# A nanobody against a Methanocella cofactor biosynthesis domain protein

The starting design was a nanobody that met its target through all three CDRs and part of its framework. The target was a dinitrogenase iron-molybdenum cofactor biosynthesis domain-containing protein from Methanocella arvoryzae. Every structure and outcome here was computed, not measured.

Target: MRLAVPAINNAGMDAGLHDGFTGCKFAIVVNVDNDRIKKDFEAVPVDEGTDTGRLVFTLKGKGVEAVIVKSLTERERQMIAGTGMQVHVGAVGTVWDAVRSYIDGRLEDRSDLNPCEGHCHG

Starting nanobody: QVQLVESGGGLVQAGGSLRLSCAASGFTFNIYYMHWYRQAPGKEREWVAAIDETDTGPHYADSVKGRFTISRDNAKNTVYLQMNSLKPEDTAVYYCNVRVDDDEYYIYLYWGQGTQVTVSS

Backbone model:
């Protein structure tokens, strides 16, 4: 599983989480194999002013299969999920903590293409 | 052999301050990020703060921003956590942590034994 985590710097697993999806300075791309985090990661720089659609396209082109975030807007979620990437929310701590929480099933899976389960007014 | 030894914990009243220290050995201290984590009884260990190798890029969990300060002294191989305006919810065992890239396959974390901080209301 190839994961992307929006981050505040390029420090890989040590990096703090970006608050959101759009506007991150880096996306840390990691690979998970048999519930373990592989050593290799890629710190993908995100140019200032990159919009949501361009960031989603970049991550998909990198072979990312899931995006892990603290939070995001419903529009961002729909744009990510619409490409077939998973969306997991509620991450806290560093990139390591976010990926560990994903592996352990502690994050909220928001990958459903339906905008809400039930009646949503937004 | 990586060793991390925390000290400076204790009992303090709400609004008080404590300074934690973590003495490090067994690795090249000045090229790695250093972290503080904490674990309250019955809760998962949570990240608190990190400092880059040069003492110029600290970052913090939202719950401690503006109250806690992480710093390091590379000459003494020591990382510090200054905790001000302490609250009862800061009660936990505090651990220092390093991610040293010496595992054959995967990232490996090293932990100290921890130091207890108790904040009375």

Numbering runs sequentially along each chain, with no antibody scheme. The binder's Y33, H35 and R99 gathered around target D14, while framework Y37, E44 and W47 met target D97, R106 and G93/T94, respectively. CDR3 lay along the target's R36–K39 loop and against its helical W96. Each step mutated the baseline, the best design up to that point.

## Around target D14 and W96

Step 1 introduced R to T at position 99 and Y to R at 105, both in CDR3, and predicted affinity fell sharply. Binder R99 had salt-bridged target D14, hydrogen-bonded to T94 and leaned on M13 and W96; Y105 had only grazed the target. The variant could not be placed reliably. Threonine probably lacked the charge and reach to replace arginine.

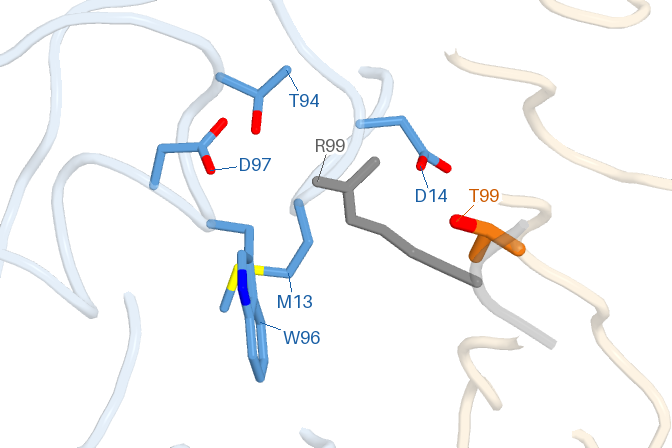
R to T at 99, overlaid on the earlier pose near target D14 and W96, with the old side chain gray, the new orange and target residues blue. Here and below, any dashes link polar atoms that lie close in one sampled model; the discussion ignores those that don't recur across predictions.

Step 2, Y to Q at 33 in CDR1 with Y to I at 106 in CDR3, was predicted to bind far less tightly. These tyrosines had rested against target A11/D14 and R36/K38, respectively. With no trustworthy pose, I could only suspect the loss of their broad rings.

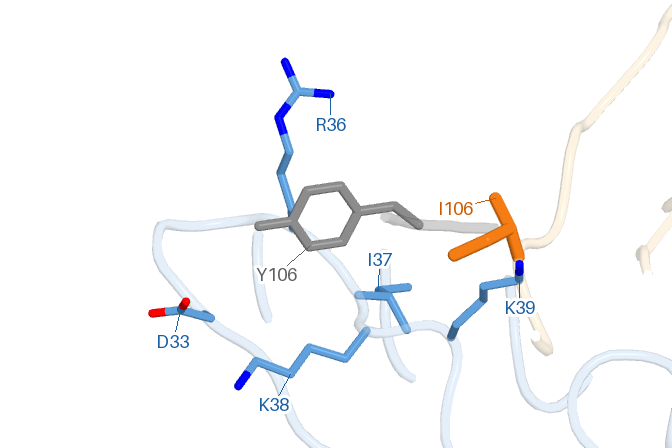
Y to I at 106, overlaid on the earlier pose beside target R36 and K38.

In step 3, Y to R at 33 with L to V at 109 greatly loosened the modelled grip. Again no dependable pose emerged. Arginine might have suited the acidic target D14, but the ring was gone, and valine shortened the CDR3 side chain that had touched target W96.

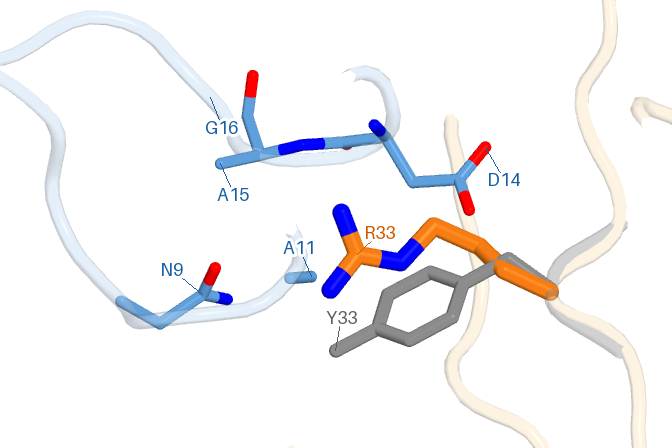
Y to R at 33, overlaid on the earlier pose near target A11 and D14.

## Target K39 and the edges of the site

Step 4 paired V to A at 100 with Y to D at 105, which came out stronger in prediction and became the baseline. Neither residue at 100 held a lasting contact. Binder D105 made a main-chain hydrogen bond with target K39, while D103 lost its own. An acid plausibly suited this basic loop, although the new bond did not use its side chain.

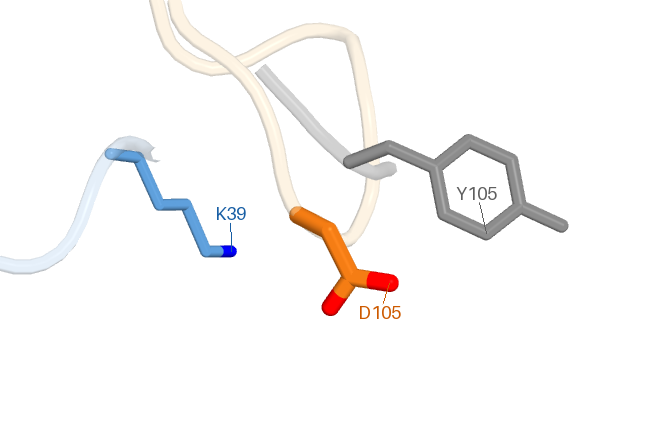
Y to D at 105, beside target K39.

Once step 5 put in N to K at 30, in CDR1, the nanobody became a weaker predicted binder. Neither residue engaged the target consistently. Binder R99 lost a salt bridge that the baseline made to target D97, but the contacts did not explain why.

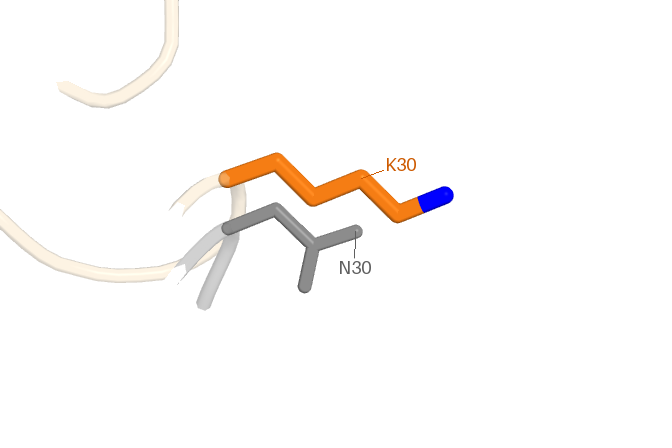
N to K at 30, with no target residue close enough to draw.

Step 6 introduced D to S at 101 and Y to A at 106, decreasing predicted affinity. Serine still touched target K39 but could not salt-bridge it. Binder Y106 had hydrogen-bonded to target D33 and covered R36, I37 and K38; alanine reached only R36. New salt bridges from binder D102 to R36 and D105 to K39 may have softened the loss.

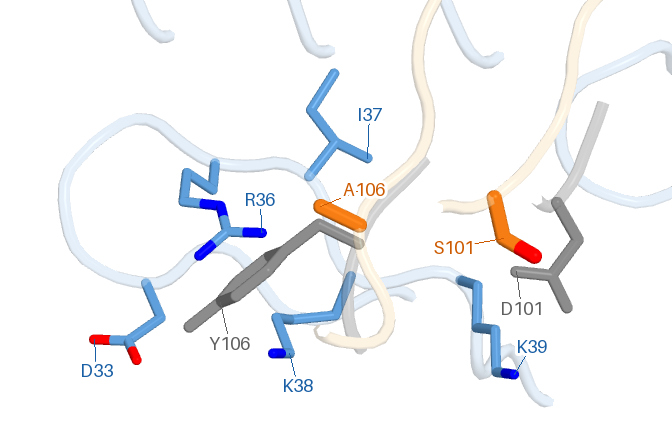
Y to A at 106 and D to S at 101, near target D33 and R36–K39.

Step 7, D to V at 101 alone, was expected to bind much less tightly. A salt bridge with target K39 became a nonpolar contact, and binder E44 lost its bridge to target R106. I inferred that this baseline relied on D101 to pair with the lysine.

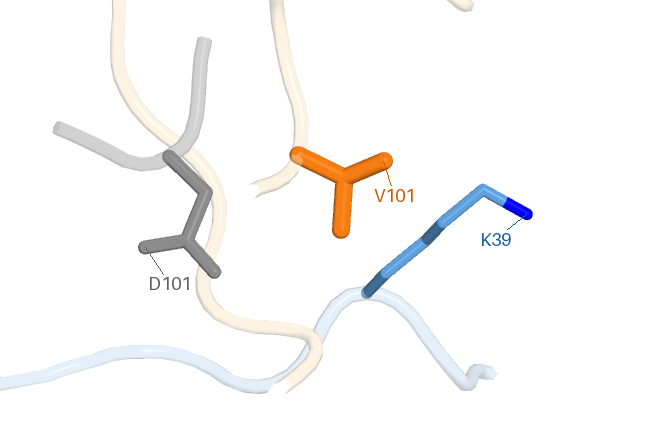
D to V at 101 near target K39, with the old binder overlaid on the new pose.

In step 8, H to S at 59 in CDR2 with D to W at 105 loosened the computed grip considerably. Histidine had contacted target I8 and hydrogen-bonded to the G16 backbone; serine merely brushed I8. Tryptophan kept the main-chain bond to target K39 but removed a negative charge. Either could have been responsible.

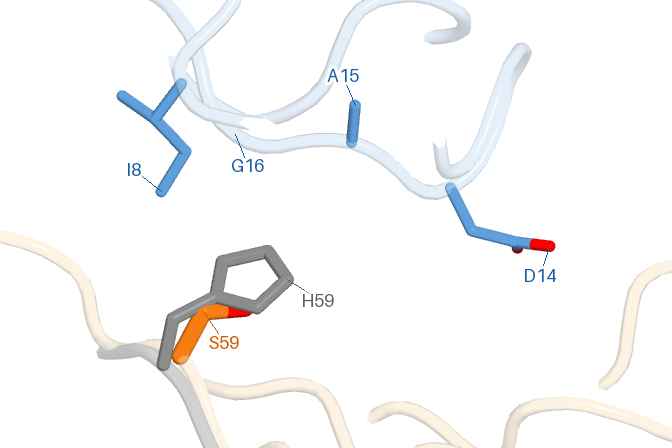
H to S at 59, near target I8 and G16.

Step 9 combined D to G at 55 in CDR2 with E to D at 104, and the pair was predicted stronger, giving a new baseline. Position 55 stayed clear of the target. Binder E104 had bonded to target K39 through the backbone, whereas D104 salt-bridged target R36. The shorter acid may have fitted better, though the glycine could also have contributed.

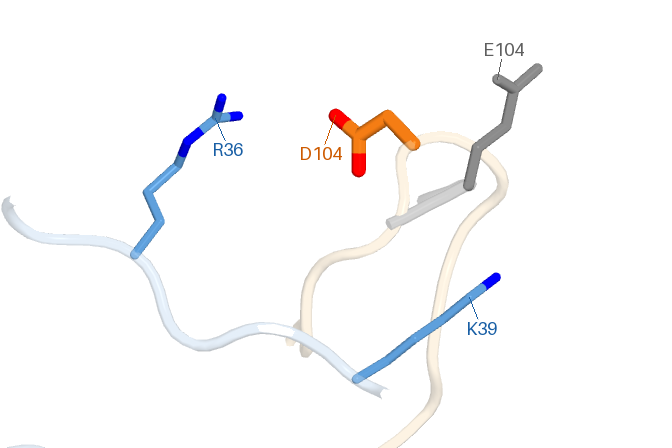
E to D at 104, beside target R36 and K39.

## CDR3 along target D33–K39

With R to H at 99 and Y to F at 106, step 10 gave a far weaker predicted binder. Histidine hydrogen-bonded to target D14 and touched W96, but lost arginine's salt bridges to D14 and D97 and its bond to T94. Phenylalanine covered the same surface as tyrosine without the hydrogen bond to target D33. Polar contacts therefore seemed important, although I could not divide the blame.

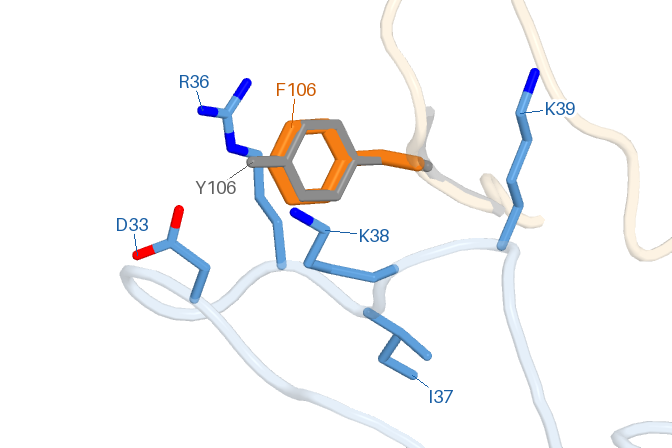
Y to F at 106, against target D33 and R36–K39.

Step 11 introduced D to V at 101 again, and predicted affinity increased, making this the baseline. Binder D101 had by now only skimmed target K39, and valine made no persistent contact. Binder D102 took up a salt bridge with K39, while R99 gave up target D97, settled against D14 and bonded to the M13 backbone. Unlike in step 7, the mutation apparently had no K39 bridge to break, and a neighbour supplied the charge.

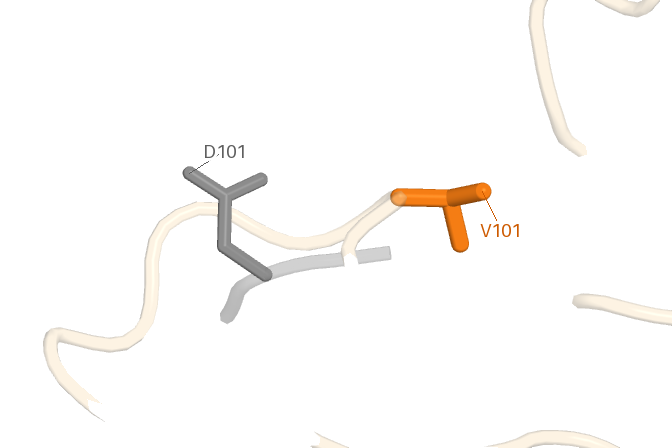
D to V at 101, with the old binder overlaid on the new pose and no target residue close enough to draw.

Step 12, Y to R at 106 alone, was modelled as binding far less tightly. The arginine lost the hydrogen bond to target D33 and most of the ring's coverage, and sat near the like-charged target R36. Binder D102 also released target K39. Repulsion probably compounded the poorer fit.

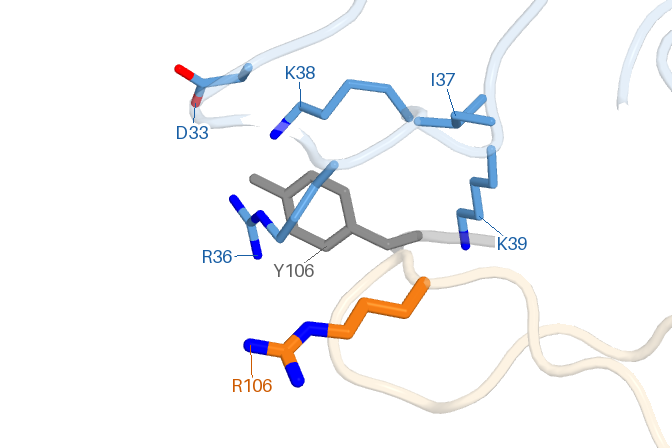
Y to R at 106, near target D33 and R36.

In step 13, A to L at 100 with Y to L at 106 markedly loosened the predicted grip. Binder L100 lost alanine's faint touch on target K39, and D102 again released that lysine. L106 retained target R36 and K38 but missed D33 and I37, suggesting that hydrophobicity alone was insufficient there.

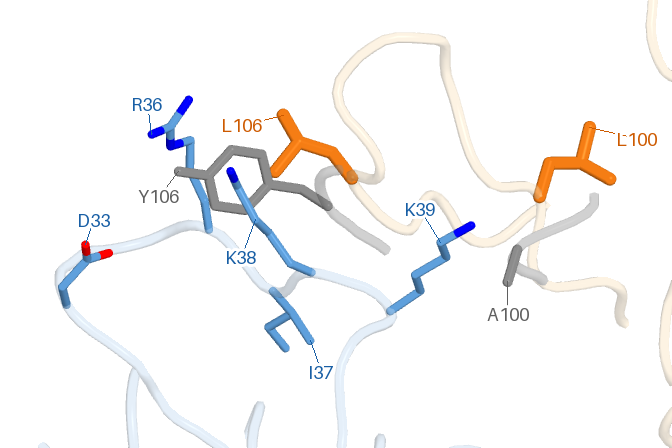
Y to L at 106 and A to L at 100, near target D33 and R36–K39.

## The face around target M13

Step 14, R to L at 99 with L to Y at 109, was far weaker in prediction. Both new residues contacted target W96, and L99 touched M13, but arginine's polar links to M13, D14 and T94 vanished. Salt bridges from binder D62 to target K70 and D102 to K39 went too. Leaving target D14 without its cationic partner was the likelier cause.

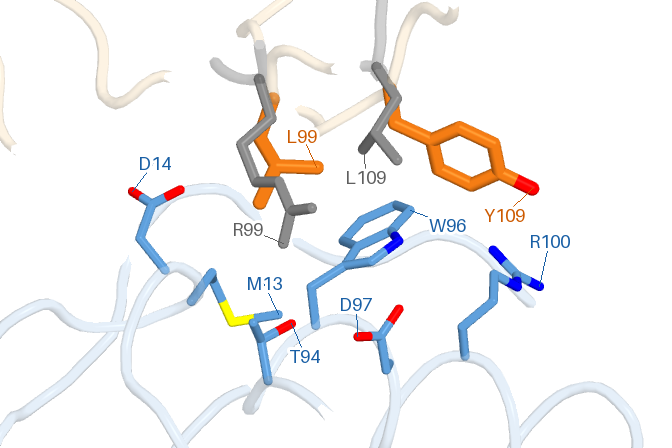
R to L at 99 and L to Y at 109, near target M13, D14 and W96.

Once step 15 brought in Y to S at 33 and Y to F at 108, predicted binding became much weaker, with no credible pose. Binder Y108 had held no regular target contact, so I suspected the ring removed from beside target A11 and D14.

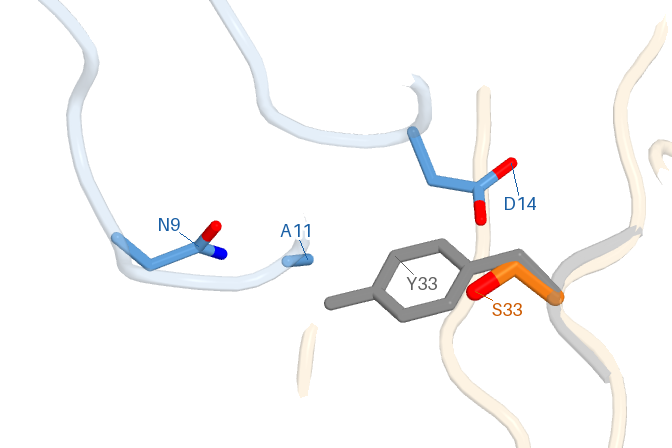
Y to S at 33, overlaid on the earlier pose near target A11 and D14.

Step 16 introduced Y to M at 33 and I to Y at 107, and predicted affinity dropped steeply. Methionine kept target D14 but lost A11. Binder Y107 preserved isoleucine's contacts with target M13, I37, K39 and W96 and its main-chain bond to I37, and added K38. Yet binder R99 lost its bond to M13, and D62 its bridge to K70, so the larger ring may have disturbed the seating.

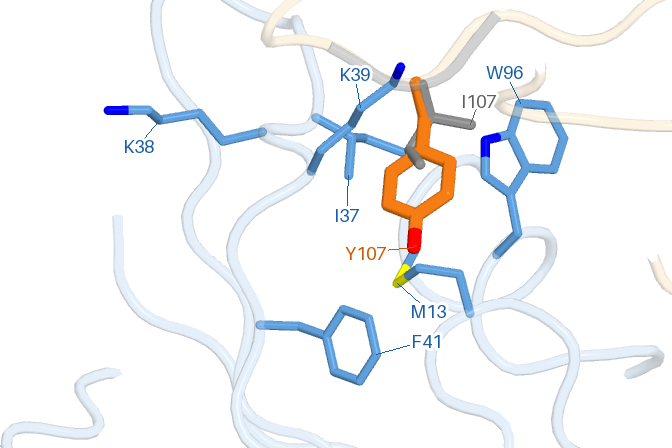
I to Y at 107, among target M13, I37, K39 and W96.

## What the target wanted

The best design came from step 11 and carried G55, A100, V101, D104 and D105. It was predicted to bind far better than the start, with a confidently modelled interface.

Final nanobody: QVQLVESGGGLVQAGGSLRLSCAASGFTFNIYYMHWYRQAPGKEREWVAAIDETGTGPHYADSVKGRFTISRDNAKNTVYLQMNSLKPEDTAVYYCNVRAVDDDDYIYLYWGQGTQVTVSS

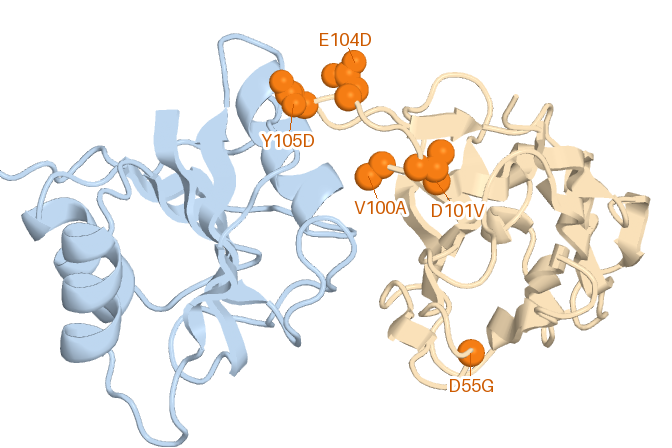
The final complex, target pale blue and binder pale orange, with side chains that differ from the start as orange spheres.

The predictions favored a long cation at binder position 99, pairing with target D14, and tyrosine at 106, bonding to target D33 while covering R36–K38. They also favored keeping Y33 against target A11 and D14, H59 against I8, and aliphatic I107 and L109 against W96. Of these positions, only 106 was mutated alone. Binder H35, Y37, E44, W47 and D62 contributed contacts but went untested.

The target's basic loop appeared to want an acidic CDR3, with aspartates at 102, 104 and 105 hydrogen-bonding to K39 through the backbone and D102 also salt-bridging it. The predictions argued against placing a positive charge beside target R36, stripping the rings from binder 33 or 106, or removing an acid while it was the one paired with target K39.